# Side-chain replacements in a minibinder against a sterol-binding domain

The target, a sterol-binding domain protein from the Bacteroidota/Chlorobiota group: MPKYTSIPEVLESYKERFLPDQAAGVEGVVQLNLTGEGGGEYYMVIKDGTLEIKEGKHENPTVTVTTSAENWLKINNGEANPMSLMMMGKLKVSGSLPMAMKFQSLFRMG

The starting minibinder, 68 residues long: ENLYNQFFSPLFMLFKREHPELVKRLKKDADKLYDEFVDFMRNENGLDLDDESLREARKFVEERVASQ

The site has a greasy helical face, formed by target Met83, Met86, Met87, Leu97, Pro98 and Met101, beside an exposed stretch of backbone from Val93 to Gly95. The binder lays its first helix across the greasy face and runs a loop, residues 46 to 50, along that backbone.

All structures and outcomes here are computed predictions, and none is a laboratory measurement. Each variant is compared with the parent sequence, the best design so far, and replacements are always in the binder.

## Asp48Thr

Binder Asp48 makes backbone hydrogen bonds to target Val93 and Gly95 and rests against Ser94. With threonine, the modelled interaction gets weaker. Those contacts persist, and binder Ser53 adds packing against target Leu97, so the contacts do not explain the loss.

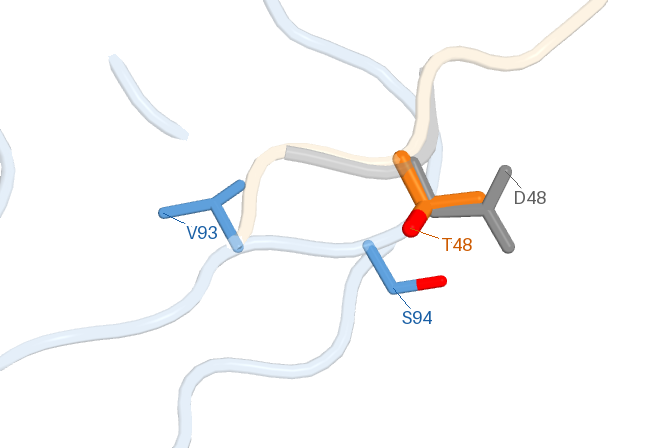
Asp48Thr beside target Val93 and Ser94, with the old side chain gray, the new one orange and target residues blue. Here and below, any dashes link polar atoms that lie close in one sampled model; the text goes by what most predictions agree on, which may be fewer bonds.

## Asn45Met + Asp48Trp

Binder Asn45 hydrogen-bonds to the backbone of target Met86 and Met87, and is replaced along with the loop's Asp48. The modelled interaction gets much weaker. Trp48 keeps the backbone pairing, but Met45 offers only packing in place of hydrogen bonds. Binder Phe7 loses target Met86, and Pro10 loses Met83 and Met87. Either replacement could be responsible.

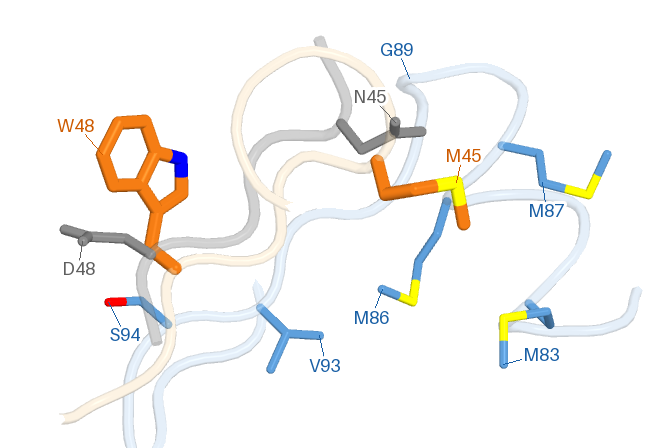
Asn45Met + Asp48Trp with target Met83, Met86, Met87, Gly89, Val93 and Ser94.

## Gly46Leu

Binder Gly46 pairs its backbone with target Val93. Leucine here greatly weakens the modelled interaction. It only grazes the target around Met86 and Val93, the pairing disappears, and binder Asn45 loses its hydrogen bonds. The loop probably needs glycine's small size or unusual backbone angles.

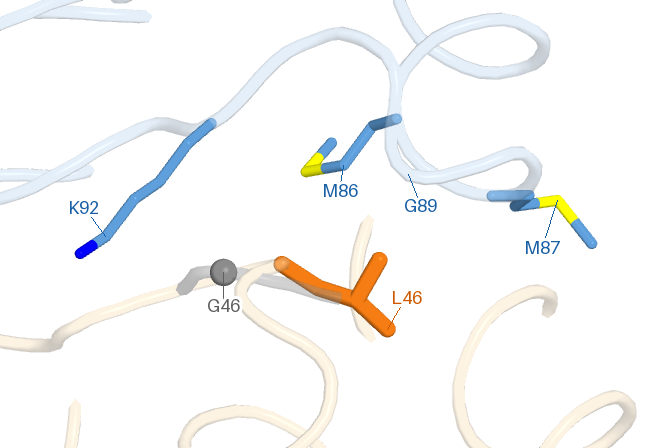
Gly46Leu near target Met86, Met87, Gly89 and Lys92.

## Leu47Phe + Asp50Gln

Binder Leu47 sits against target Met86 and Val93, while Asp50 makes a backbone hydrogen bond to Gly95 and touches Gly95 and Ser96. Replacing both leaves the modelled interaction far weaker. The binder has no reliable placement, so there are no contacts to separate the two effects.

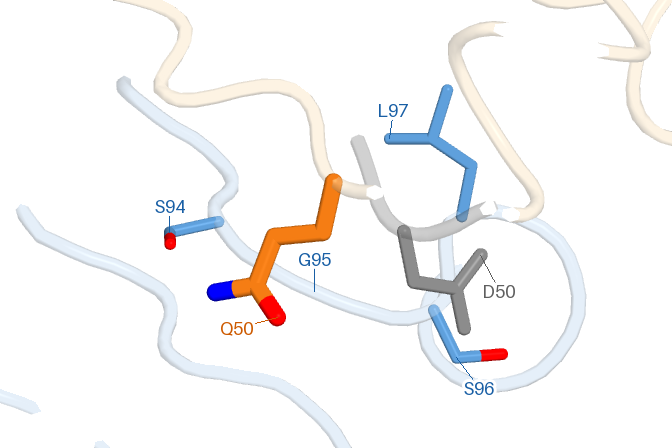
Asp50Gln with target Ser94, Gly95, Ser96 and Leu97.

## Phe8Leu

In the first helix, binder Phe8 leans on target Leu97. The modelled interaction weakens with leucine. Leu8 still reaches Leu97, but binder Pro10 loses target Met83 and Met87, suggesting that the larger ring helps seat the helix.

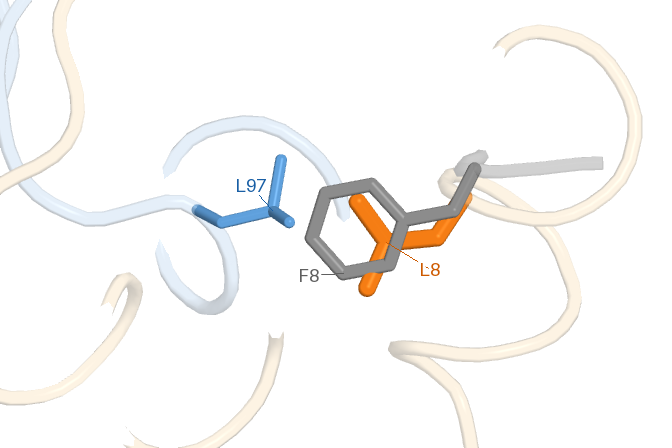
Phe8Leu next to target Leu97.

## Leu47Phe

This time binder Leu47, the contact for target Met86 and Val93, changes alone. The result is a much weaker modelled interaction. Phe47 keeps both partners and adds Lys92, but binder Asn45 and Gly46 lose their hydrogen bonds to the target. The ring seems to push the loop away, gaining surface at the expense of backbone pairing.

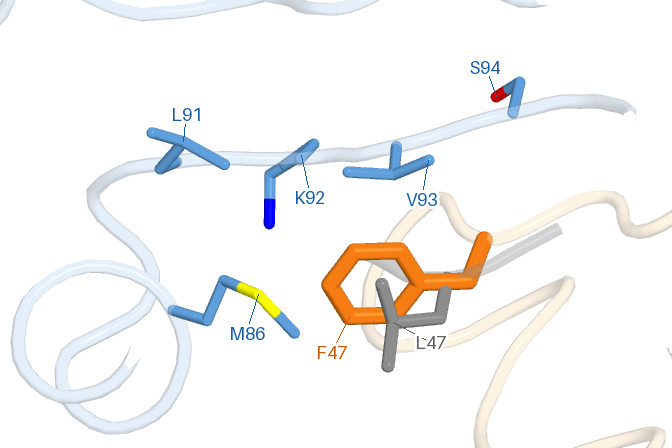
Leu47Phe among target Met86, Leu91, Lys92, Val93 and Ser94.

## Asp48Leu

Leucine takes the place of binder Asp48, which lies against target Ser94 and bonds to the backbone on either side. The modelled interaction drops sharply, though the contacts are unchanged. Considering threonine and tryptophan too, aspartate's charge or its effect on loop shape may be what matters.

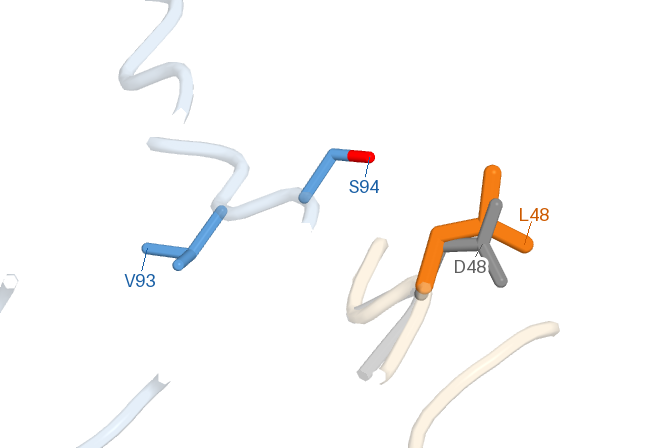
Asp48Leu beside target Val93 and Ser94.

## Tyr4Phe

Binder Tyr4 covers target Leu97 and Pro98, and this replacement removes only its hydroxyl. The modelled interaction gets stronger. Phe4 keeps both contacts and reaches Met101, which binder Phe7 gives up. A purely nonpolar ring probably suits this greasy patch better. Tyr4Phe joins the parent sequence.

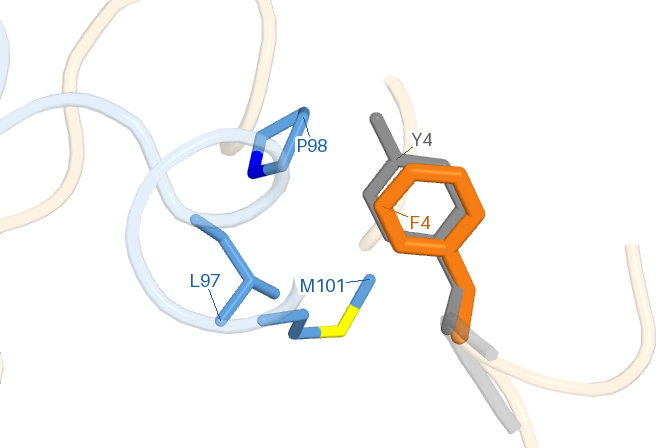
Tyr4Phe with target Leu97, Pro98 and Met101.

## Asp50Thr

Binder Asp50 lies along target Gly95 and Ser96. Threonine makes the modelled interaction much weaker, and no dependable binding position emerges. Aspartate often caps the start of a helix, so it may organize the junction between the loop and the binder's fourth helix. Threonine can cap too, which suggests that charge or exact shape also matters.

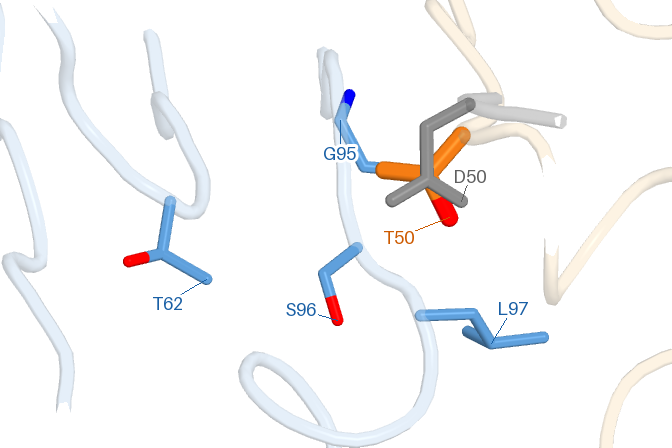
Asp50Thr laid onto the parent's pose, with target Thr62, Gly95, Ser96 and Leu97.

## Leu47Ile + Ser53Thr

Binder Leu47 touches target Met86 and Val93, while Ser53 nestles against Leu97 and hydrogen-bonds to its backbone. Together, these replacements weaken the modelled interaction considerably. Ile47 loses Val93, and Thr53 keeps the packing without the hydrogen bond. Binder Phe4 also loses target Met101, and Leu11 loses Met86. Both new side chains branch close to the backbone, which may crowd the fit, but their effects cannot be separated.

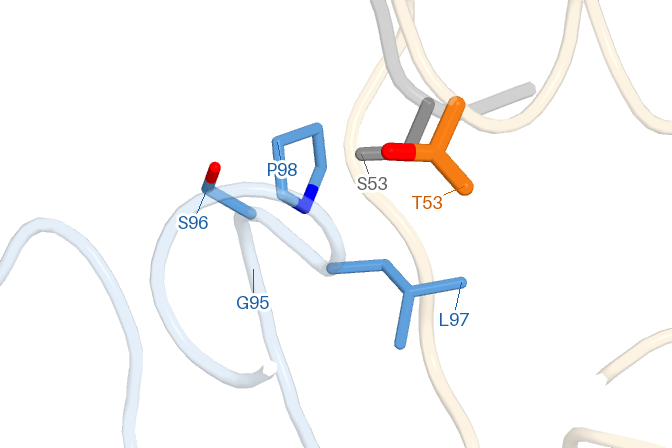
Ser53Thr near target Gly95, Ser96, Leu97 and Pro98.

## Leu49Lys

In the current parent, binder Leu49 only brushes target Gly95 and Leu97. With lysine, the modelled interaction is far weaker and the binder's placement becomes uncertain. Such light contact hardly explains this. The leucine may anchor the loop to the binder's own core, where a charge would be costly.

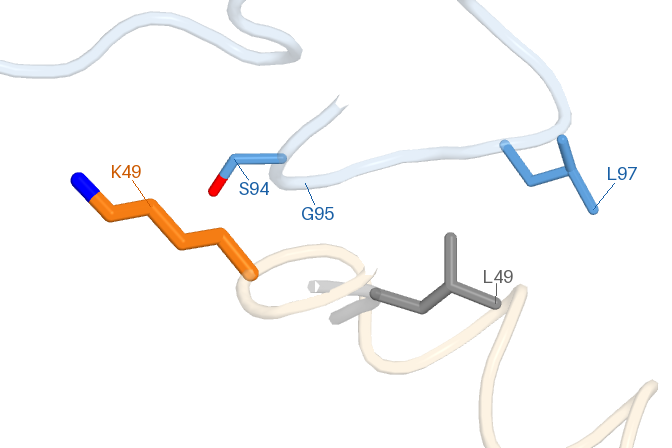
Leu49Lys laid onto the parent's pose, with target Ser94, Gly95 and Leu97.

## Leu14Tyr + Asp50Ala

Binder Leu14 meets target Met87, and Asp50 adjoins Gly95 and Ser96. The modelled interaction falls steeply, again without a trustworthy arrangement of the complex. Every variant lacking Asp50 has behaved this way, so alanine may be enough to explain it, leaving the effect of Tyr14 unknown.

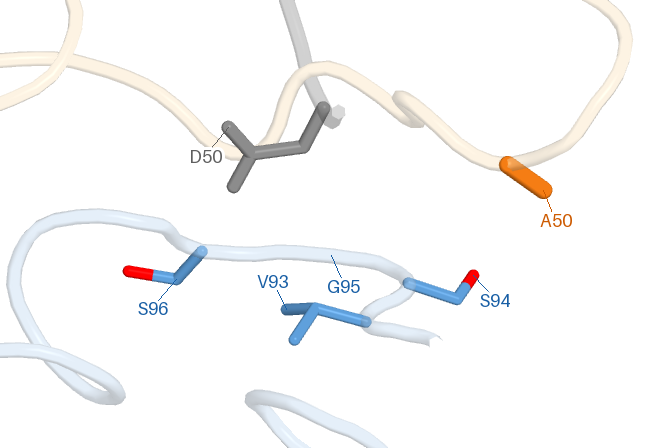
Asp50Ala laid onto the parent's pose, with target Val93, Ser94, Gly95 and Ser96.

## Phe8Leu, alongside Phe4

Binder Phe8, which contacts target Leu97, again becomes leucine, now in the parent carrying Phe4. Here the modelled interaction gets much weaker. Leu8 scarcely reaches Leu97. Binder Phe7 and Leu49 pick up target Met101 and Leu97 respectively, but Phe4 loses Met101, Pro10 loses Met87, and Asn45 loses its bond to Met86. As before, the smaller side chain appears to let the helix shift.

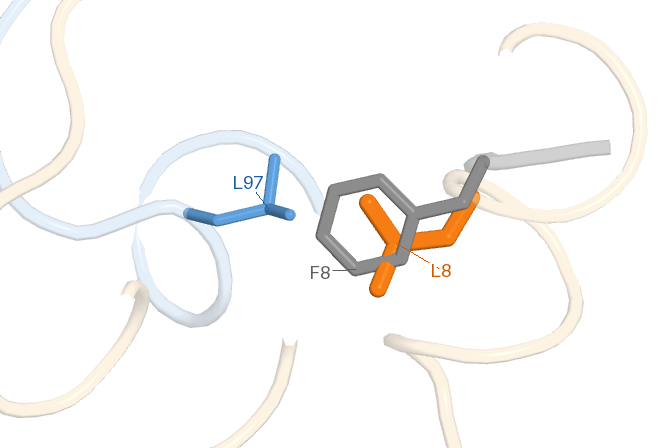
Phe8Leu and target Leu97.

## Leu3Glu + Met13Glu

Binder Leu3 just skims target Met101, and Met13 has no lasting target contact. With glutamate at both, the modelled interaction strengthens. Glu3 settles against Met101, while Glu13 stays clear of the target. Trading exposed greasy groups for helix-friendly charges may help, though neither replacement can be credited alone. Both enter the parent sequence.

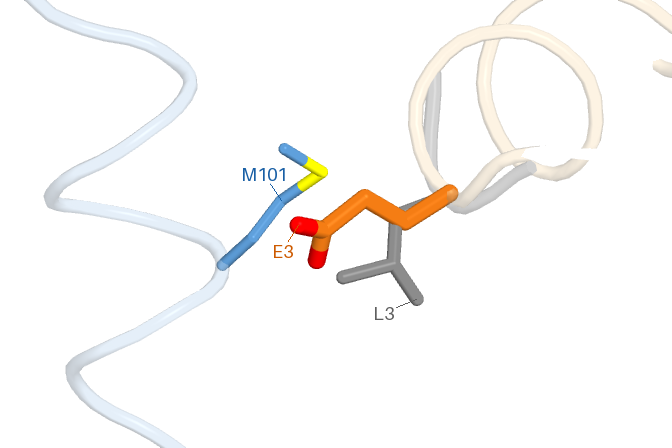
Leu3Glu next to target Met101.

## Glu3Trp

The new binder Glu3 lies against target Met101. Tryptophan gives a weaker modelled interaction. It touches Met101 too, but binder Phe4 no longer does, so the bulky ring may simply displace a useful neighbor.

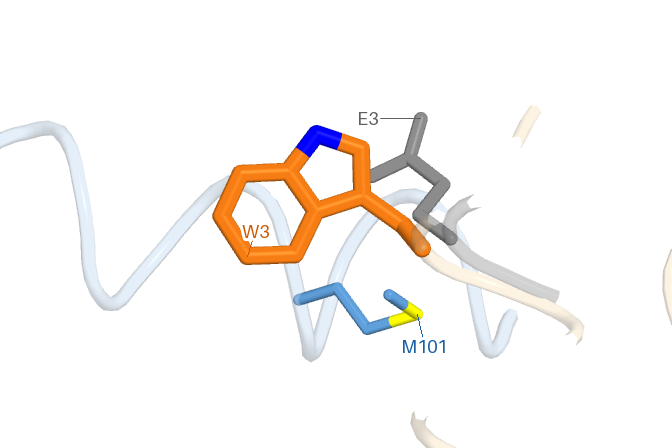
Glu3Trp next to target Met101.

## Phe7Tyr

Binder Phe7 spans target Met83, Met86 and Leu97. Adding a hydroxyl makes the modelled interaction much weaker. Tyr7 abandons those residues for Met101, and binder Ser53 loses its packing against Leu97. The likely cause is the cost of burying a polar group among nonpolar side chains.

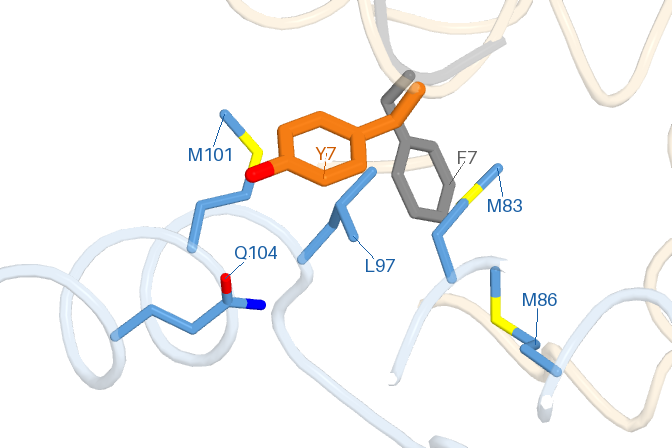
Phe7Tyr with target Met83, Met86, Leu97, Met101 and Gln104.

## Asn45Lys

Binder Asn45 hydrogen-bonds to the backbone of target Met86 and Met87. With lysine, the modelled interaction gets stronger. Lys45 keeps the bond to Met87 and also lies against that residue, although the bond to Met86 goes and binder Leu11 loses Met86 as well. Lysine probably combines the packing that methionine offered with a hydrogen-bond donor that methionine lacked. The replacement is kept.

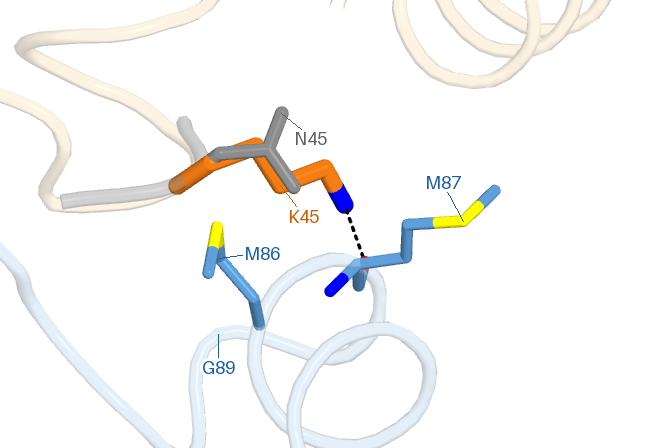
Asn45Lys near target Met86, Met87 and Gly89.

## The final design

The best design carries Leu3Glu + Tyr4Phe + Met13Glu + Asn45Lys: ENEFNQFFSPLFELFKREHPELVKRLKKDADKLYDEFVDFMRNEKGLDLDDESLREARKFVEERVASQ

Its modelled interaction is far stronger than that of the starting sequence, and its interface is predicted with confidence.

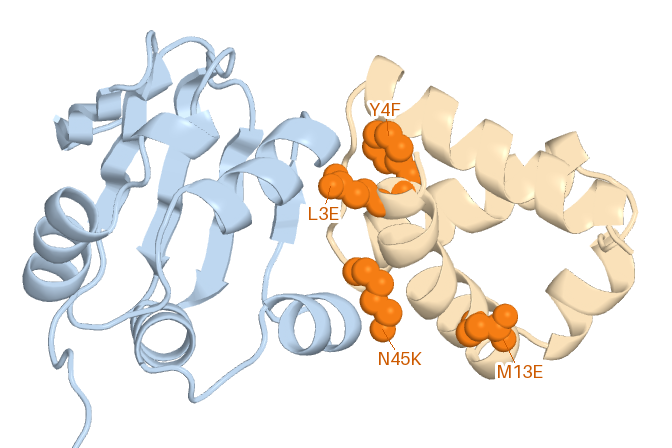
The final complex, with the target pale blue, the binder pale orange and side chains that differ from the start as orange spheres.

## What this target wants

On the greasy face, the predictions favor phenylalanine at binder positions 4, 7 and 8, gathered around target Leu97 and extending to Met83, Met86, Pro98 and Met101. Avoid ring hydroxyls at 4 and 7, and avoid shrinking 8 to leucine. Binder Pro10 and Leu14 complete the cover over target Met87, though neither was replaced on its own.

Along target Val93 to Gly95, they favor the original binder loop: Gly46 with no side chain, leucine at 47 and 49, and aspartate at 48 and 50. Ser53 follows with a hydrogen bond to the backbone of target Leu97. Avoid bulk at 46, a ring at 47, lysine at 49 and the loss of either aspartate, since even a variant that preserves the backbone bonds can be predicted to bind less well.

At the edges, the predictions favor lysine at binder position 45, which can both touch and hydrogen-bond to target Met87, and glutamates at 3 and 13 taken as a pair. Tryptophan at 3 is best avoided.